A phenylalanine juts from a loop of the ribonuclease VapC from Actinomycetes, between a helix bearing aspartates and another bearing arginines. This surface is the site for an antibody Fv. Everything said here about binding, structures and outcomes alike, comes from computation rather than measurement.

Target: MIVDTSAVIAILFFEPEADEFFDHLASERAVMSAASYVECSVVTDRATTDRFRRPVNPSDLRAYTRRAVDRIVTDLDILISPVTREQADLARTAHRLYGAGSGSPARLNFGDCFSYALAKDTDQPLLYKGTDFDHTDVRIFRR

Starting Fv: VH: QVQLVQSGAEVKKPGSSVKVSCKASGGTFSDLVISWVRQAPGQGLEWMGGIKIFLGLTNYAQKFQGRVTITADESSAYMELSSLRSEDTAVYYCATNEDFALNRLFDYWGQGTLVTVSS VL: DIQMTQSPSTLSASVGDRVTITCRASQNVSNRVAWYQQKPGKAPNLLIYKVSSLHTGVPSRFSGSGSGTEFTLTISSLQPDDLATYYCQQGRRNATFGQGTKVEVK

A model of the two together, with the target as the first chain:
Amino acid sequence: MIVDTSAVIAILFFEPEADEFFDHLASERAVMSAASYVECSVVTDRATTDRFRRPVNPSDLRAYTRRAVDRIVTDLDILISPVTREQADLARTAHRLYGAGSGSPARLNFGDCFSYALAKDTDQPLLYKGTDFDHTDVRIFRR
Amino acid sequence: QVQLVQSGAEVKKPGSSVKVSCKASGGTFSDLVISWVRQAPGQGLEWMGGIKIFLGLTNYAQKFQGRVTITADESSAYMELSSLRSEDTAVYYCATNEDFALNRLFDYWGQGTLVTVSS
Amino acid sequence: DIQMTQSPSTLSASVGDRVTITCRASQNVSNRVAWYQQKPGKAPNLLIYKVSSLHTGVPSRFSGSGSGTEFTLTISSLQPDDLATYYCQQGRRNATFGQGTKVEVK
């Protein structure tokens, strides 16, 4: 299966979906786009700063974010796939068809387009949180 | 390698609150996920809730939602239980492991703190 | 919250016996099951995590098995030092313990 950033973030933040996503990722082989892997750290840095505790030191915050993301990737054996030229072309198409300003209810952001691209390129279902990918032609992972 | 040292025994009246501390040493405190587990006399273990230290994120067992508050500072976690009743008489443990595992696991335990609720 | 039901509640066995304790989860907990040993007046000790992985220093006579909703702790040859209460625990966000199994010597 292909895993979107939103599923990894749900696990890291103990969101209601965390247990379901963890169980799926623990039982099947998972691949994540390198772009989505970077996005995990960006989102985690932003969320920590904004929501839960004042960070003591920016260097400590970035070190924590890196450890947190890398721990889940390692523990769940998530393969990080490089972004190929073919995937970049699929991501450009995803943005045109489903991105903001396209008229689609999906309204995929930049990072979403790479999860879409990897799922299409590999013909594998996508695990994600929310409904945005429901409005695309990507196969969705059940539950 | 992680050591957890708890505050001493307490005697409380019904309706009051208790706050138990758990000081951690060894390992990296900010990476810990510290849980609180209680055991009434002659009874089993009961998970109350936990905190991801760095994020300050808490979650609580449904039974204790609204009565328990878990907090932390630079080196210690705290559990406060309010509206105490006689059935809250128990030994209260803090517990963790060295990494921030994706599931609840407890390889390091504090020595326990006896809280007695009596009139 | 997920219920963990242990059986038996109390078990009497002789030194050298094979002892089996079972634990049933009210819903699927995947591989997120641990087993603890507790002696009177002491904090629990982790024995097994991820269903079947022995914690550091745990004797090889302890083993775990199971999947999904059914899990088993086995002591292949009971020793006097194994007299204790044993707890299973599921490790989702809201953890829960089984009610415990006290192991006694005949």
């Amino acid at each position: 299966m292909i895993v979107d950033t939103s599923a990894v973030i749900a696990i890291l933040f103990f969101e209601p979906e965390a247990d379901e996503f963890f169980d799926h990722l623990a039982s099947e082989r998972a691949v994540m786009s390198a772009a989505s892997y970077v996005e995990c750290s960006v989102v985690t840095d932003r969320a920590t700063t904004d929501r839960f505790r004042r960070p003591v030191n920016p260097s400590d915050l970035r070190a924590y974010t890196r450890r947190a993301v890398d721990r889940i990737v390692t523990d769940l054996d998530i393969l990080i796939s490089p972004v190929t030229r073919e995937q970049a072309d699929l991501a450009r198409t995803a943005h045109r068809l489903y991105g903001a300003g396209s008229g689609s209810p999906a309204r995929l952001n930049f990072g979403d387009c790479f999860s879409y691209a990897l799922a299409k390129d590999t013909d594998q279902p996508l695990l994600y949180k929310g409904t945005d990918f429901d409005h695309t032609d990507v196969r969705i992972f059940r539950r | 390698q992680v050591q957890l040292v708890q505050s001493g025994a307490e005697v409380k009246k019904p309706g009051s609150s208790v706050k138990v501390s758990c000081k951690a040493s060894g390992g990296t405190f900010s990476d810990l996920v510290i849980s609180w587990v209680r055991q009434a006399p002659g009874q089993g273990l009961e998970w109350m809730g936990g905190i991801k230290i760095f994020l300050g994120l808490t979650n609580y067992a449904q039974k204790f939602q609204g009565r328990v508050t878990i907090t932390a500072d630079e080196s210690s976690a705290y559990m406060e239980l309010s509206s105490l009743r006689s059935e809250d008489t128990a030994v209260y443990y803090c517990a963790t492991n060295e990494d921030f595992a994706l599931n609840r696991l407890f390889d390091y335990w504090g020595q326990g703190t006896l809280v007695t609720v009596s009139s | 919250d997920i219920q963990m039901t242990q059986s038996p509640s109390t078990l009497s066995a002789s030194v050298g016996d094979r002892v089996t304790i079972t634990c049933r989860a009210s819903q699927n907990v995947s591989n997120r099951v641990a087993w603890y040993q507790q002696k009177p007046g002491k904090a629990p000790n982790l024995l097994i995590y991820k269903v079947s992985s022995l914690h550091t220093g745990v004797p090889s006579r302890f083993s775990g098995s199971g999947s999904g909703t059914e899990f088993t702790l086995t002591i292949s040859s009971l020793q006097p030092d194994d007299l204790a209460t044993y707890y299973c625990q599921q490790g989702r966000r809201n953890a829960t313990f089984g009610q415990g199994t006290k192991v006694e010597v005949k």

H: and L: mark the binder's heavy and light chains, each numbered sequentially; unprefixed residues, such as that phenylalanine, Phe14, are the target's. Each round modifies the reference, the best design so far.

Round 1 puts leucine in place of H:Phe100 and glycine in place of L:Arg92. The change seems to help predicted binding and becomes the reference. In CDR-H3, leucine lies against Tyr64, Arg67, Ala68 and Arg71 just as phenylalanine does, so the ring appears dispensable. In CDR-L3, glycine gives up salt bridges to Asp19 and Asp23. These contacts do not readily explain the gain.

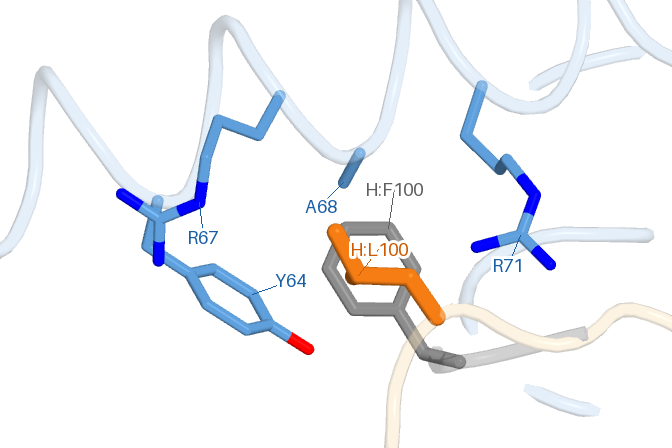
Leucine (orange) in place of H:Phe100 (gray), with target residues Tyr64, Arg67, Ala68 and Arg71 (blue). Only one of the repeated predictions is pictured each time, with dashes for its possible hydrogen bonds; the text goes by what most predictions agree on, which may be fewer bonds.

Round 2 tries arginine in place of H:Asp99 and asparagine in place of H:Leu100. The outcome is a predicted loss of binding. The aspartate's hydrogen bond to Tyr64 and the leucine's helix packing disappear, and both new residues merely graze Arg71, whose charge may repel another arginine.

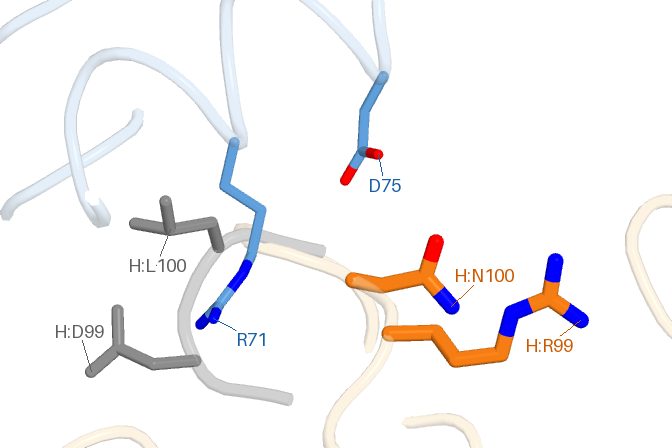
H:Arg99 and H:Asn100 near Arg71 and Asp75, with the old binder overlaid on the new pose.

Round 3 brings aspartate in place of H:Leu100 and proline in place of L:Gly92. Relative to the reference, they greatly weaken the modelled association. Proline rests against Asp19, but the aspartate abandons the helix packing and sits near Asp75, where like charges probably repel.

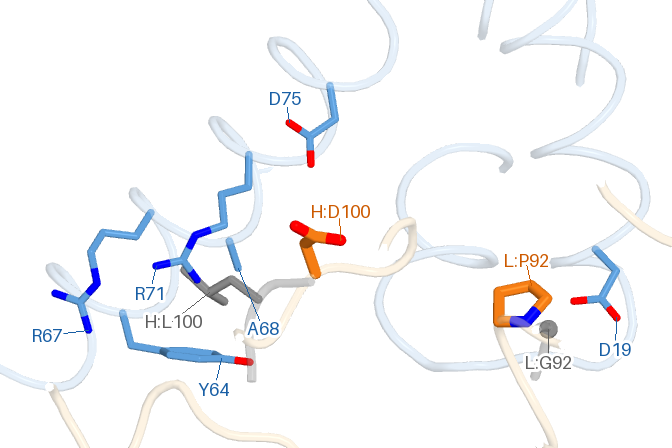
H:Asp100 and L:Pro92 with Asp19, Tyr64, Arg71 and Asp75.

Round 4 turns to CDR-H2, with methionine in place of H:Phe54 and aspartate in place of H:Gly56. The pair is predicted to help and is carried forward. Flexible methionine keeps Leu61 and Tyr64 while trading Val56 for Asp60. Where glycine has no steady partner, aspartate meets Phe52 and engages Arg53 through a salt bridge and a hydrogen bond to its backbone. That charge pairing is a plausible cause, though neither replacement is tested alone.

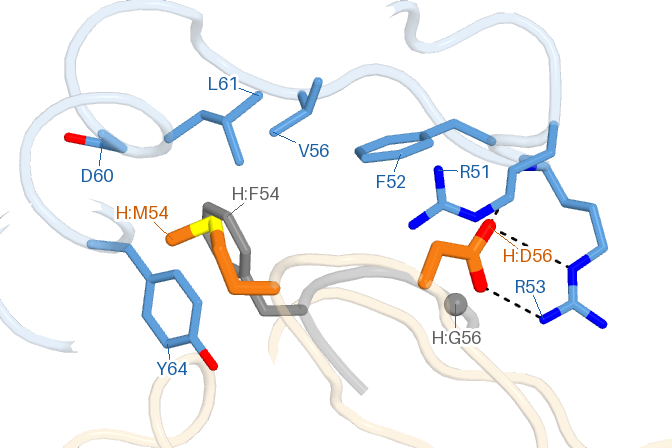
H:Met54 and H:Asp56 with Phe52, Arg53, Asp60, Leu61 and Tyr64.

Round 5 sets leucine in place of H:Lys52 and tyrosine in place of L:Gly92. The result is a large loss of computed binding. The lysine hydrogen-bonds to the Leu12 backbone, which a leucine side chain cannot do, and tyrosine adds bulk near Phe14 and Asp19. The new complex cannot be modelled reliably, so either explanation is conjecture.

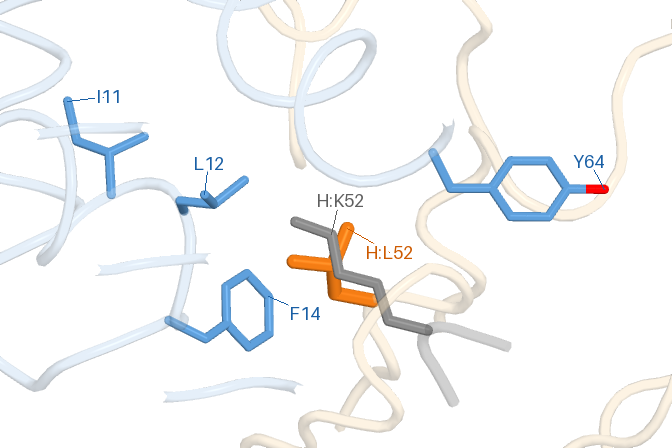
Leucine in place of H:Lys52, with Ile11, Leu12, Phe14 and Tyr64.

Round 6 uses asparagine in place of H:Ser30 and valine in place of H:Ala101. They leave the predicted association about the same, and the reference stands. In CDR-H1, asparagine exchanges a faint touch on Tyr64 for a hydrogen bond to Arg54. Valine loses alanine's glancing contact with Phe14 and finds no lasting partner. An added hydrogen bond need not improve a design.

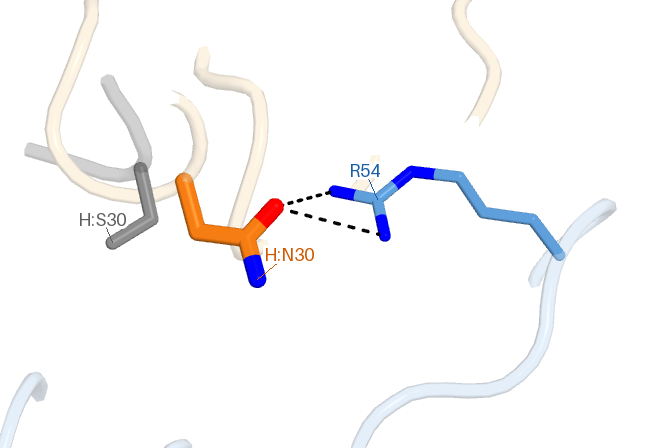
Asparagine in place of H:Ser30, beside Arg54.

Round 7 puts lysine in place of H:Asp31 and glycine in place of L:Ser30. The change seems to hurt predicted binding. A salt bridge with Arg67 becomes a meeting of positive charges, presumably unfavorable, while glycine in CDR-L1 loses most of serine's contact with Asp23.

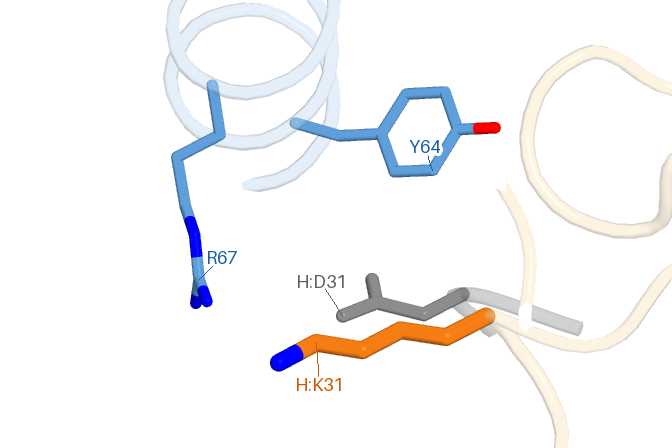
Lysine in place of H:Asp31, with Tyr64 and Arg67.

Round 8 tries valine in place of H:Leu55 and proline in place of H:Leu102. The outcome is a steep drop in modelled binding. Valine keeps Phe13 and picks up Thr48 and Phe52, but loses Tyr64 and a backbone hydrogen bond to Arg51. Proline keeps Ile72 and swaps Arg71 for Phe22. Neighboring hydrogen bonds to Arg53 also vanish, suggesting that the shorter, branched valine may seat CDR-H2 less well.

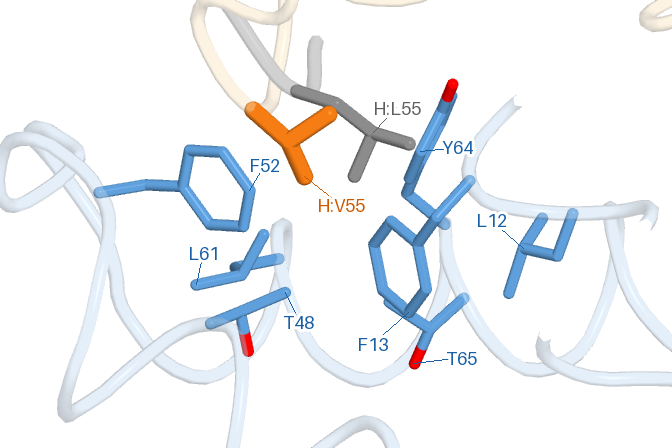
Valine in place of H:Leu55, with Phe13, Thr48, Phe52 and Tyr64.

Round 9 brings valine in place of H:Ala101 and proline in place of H:Asn103. Together they strengthen the predicted association and give the new reference. Unlike alanine, valine lies against Arg71 and Ile72, while proline preserves asparagine's contact with Phe22. Between them, H:Leu102 leaves Ile72 for Phe14 and Ala18. Since the same valine finds no partner in round 6, proline may shape the loop so that these nonpolar side chains fit.

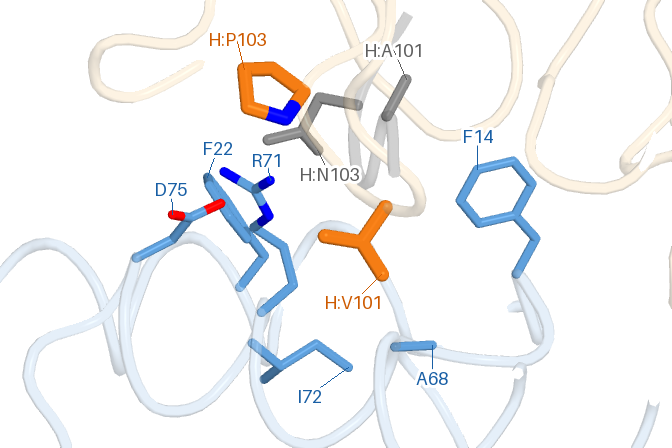
H:Val101 and H:Pro103 with Phe14, Phe22, Arg71 and Ile72, the old binder overlaid on the new pose.

Round 10 sets phenylalanine in place of H:Arg104 and tyrosine in place of L:Arg93. The change is predicted to hurt badly. Both rings still touch Phe14, but the light-chain hydrogen bond to the Glu15 backbone goes, as do heavy-chain links to Arg51 and Arg71. Removing positive charge near Glu15 and Asp19 may also be costly.

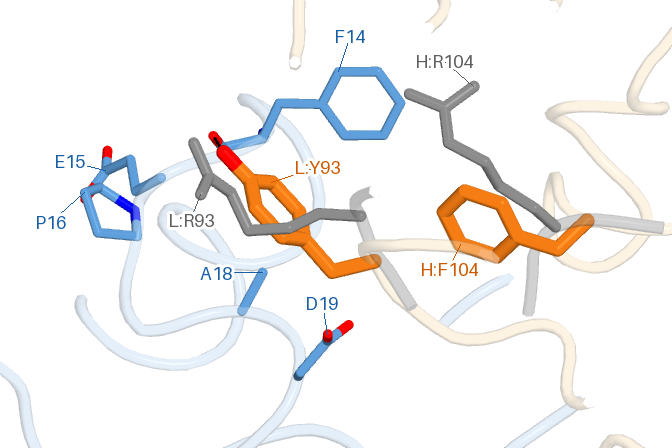
L:Tyr93 and H:Phe104 with Phe14, Glu15, Pro16, Ala18 and Asp19.

Round 11 uses tryptophan in place of H:Lys52 and arginine in place of H:Leu55. The result is a large predicted loss of binding. Tryptophan stays against Phe14, and arginine takes over the hydrogen bond to Leu12 and adds one to Tyr64. Yet the backbone bonds to Arg51 disappear and H:Asp56 leaves Phe52, so the larger side chains may crowd the loop.

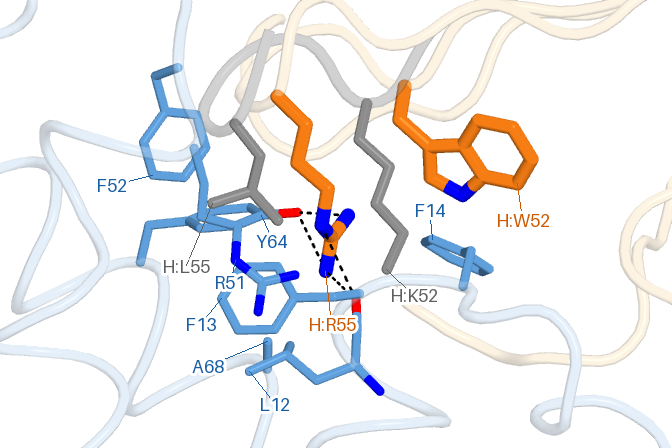
H:Trp52 and H:Arg55 with Leu12, Phe14, Arg51, Phe52 and Tyr64.

Round 12 puts tyrosine in place of H:Lys52 and proline in place of H:Asp56. Compared with the reference, they weaken the computed association. Tyrosine only brushes Leu12 and Phe14, and the binder shifts position. Proline touches Arg51 and Phe52 but, having neither a charge nor a backbone NH, reproduces none of the aspartate's polar bonds.

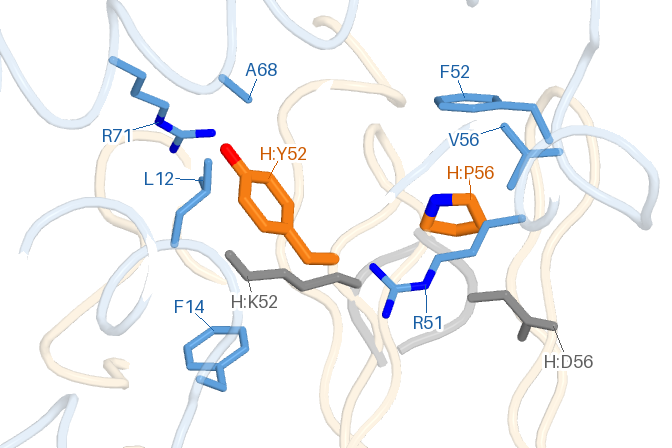
H:Tyr52 and H:Pro56 with Leu12, Phe14, Arg51 and Phe52.

Round 13 tries isoleucine in place of L:Asn31 and asparagine in place of L:Arg32. This seems to hurt modelled binding. Isoleucine makes fuller contact with Phe22, and the new asparagine also reaches that ring, but the arginine's contact with Asp19 and salt bridge to Asp23 are gone. Extra nonpolar contact apparently does not compensate on this acidic helix.

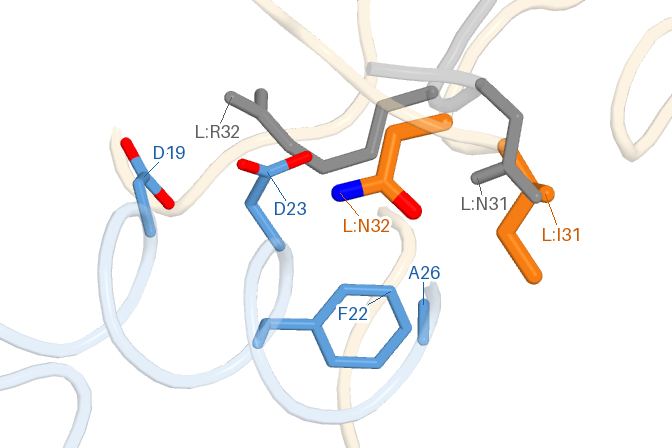
L:Ile31 and L:Asn32 with Asp19, Phe22, Asp23 and Ala26.

Round 14 brings valine in place of H:Leu55 and lysine in place of H:Leu102. The outcome is a sharp fall in predicted binding. Valine again loses Tyr64 and Arg51. Lysine withdraws from Phe14 and Ala18 and scarcely reaches Phe22, probably because a charge suits this nonpolar patch poorly. The whole binder also moves.

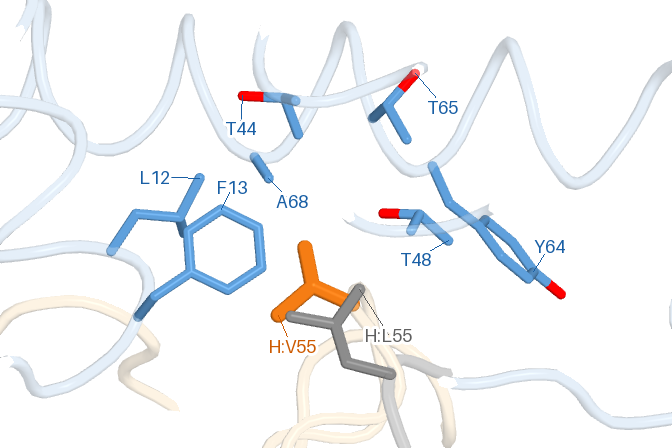
Valine in place of H:Leu55, with Leu12, Phe13, Thr48 and Tyr64.

Round 15 sets lysine in place of both H:Leu100 and H:Arg104. Against the reference, this weakens the modelled association. Leucine's packing on Tyr64, Arg67 and Ala68 gives way to a positive charge beside Arg71, a likely repulsion. H:Lys104, lacking arginine's flat guanidinium group, keeps little contact with Phe14.

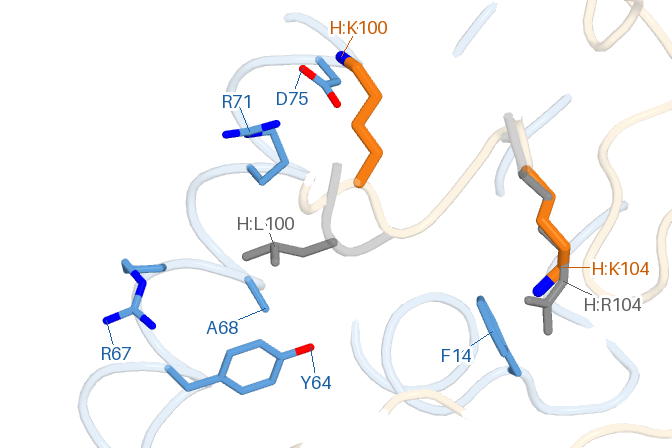
H:Lys100 and H:Lys104 with Phe14, Tyr64, Arg67, Ala68 and Arg71.

Round 16 uses isoleucine in place of H:Ser30 and tyrosine in place of L:Arg32. The change is expected to hurt binding greatly. Isoleucine gains contact with Val56, though H:Asp56 loses its hold on Arg51 and Phe52. Tyrosine keeps Phe22 but forfeits Asp19 and the Asp23 salt bridge, again suggesting a need for positive charge here.

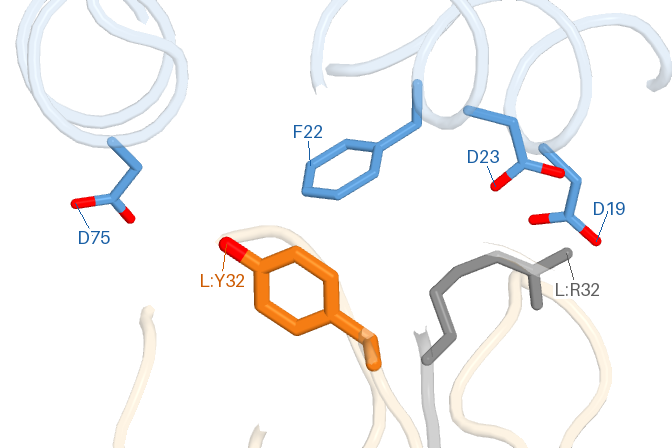
Tyrosine in place of L:Arg32, with Asp19, Phe22, Asp23 and Asp75.

The best design is that of round 9, which also carries the replacements from rounds 1 and 4 and is predicted to bind far better than the start, with a confidently modelled interface.

Final Fv: VH: QVQLVQSGAEVKKPGSSVKVSCKASGGTFSDLVISWVRQAPGQGLEWMGGIKIMLDLTNYAQKFQGRVTITADESSAYMELSSLRSEDTAVYYCATNEDLVLPRLFDYWGQGTLVTVSS VL: DIQMTQSPSTLSASVGDRVTITCRASQNVSNRVAWYQQKPGKAPNLLIYKVSSLHTGVPSRFSGSGSGTEFTLTISSLQPDDLATYYCQQGGRNATFGQGTKVEVK

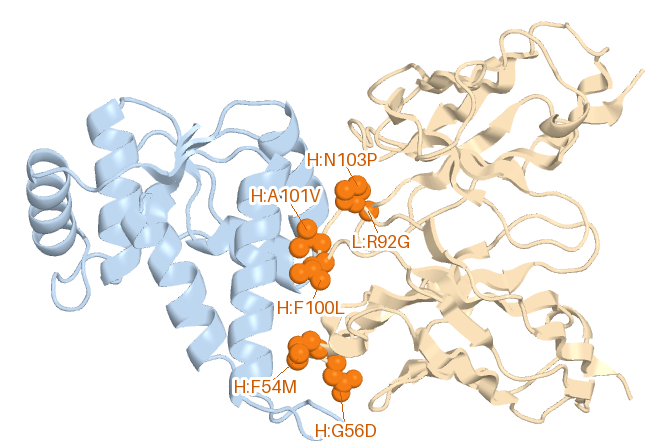
The final complex, with the target pale blue, the binder pale orange and side chains that differ from the start as orange spheres.

Because replacements come in pairs, the preference at any one position is an inference. Around Phe14, the predictions favor long, positive side chains at H:Lys52, H:Arg104 and L:Arg93. They favor nonpolar ones at H:Met54, H:Leu55 and H:Leu100 around Tyr64, at H:Val101 against Ile72, and at H:Leu102 and H:Pro103 against Phe22. They also favor opposite charges, with H:Asp31 facing Arg67, H:Asp56 facing Arg53 and L:Arg32 facing Asp23, while glycine suffices at L:92. They disfavor polar or charged residues at H:100, valine or arginine at H:55, proline or lysine at H:102, like charges across the interface, and trading the positive residues around Phe14 for aromatic rings.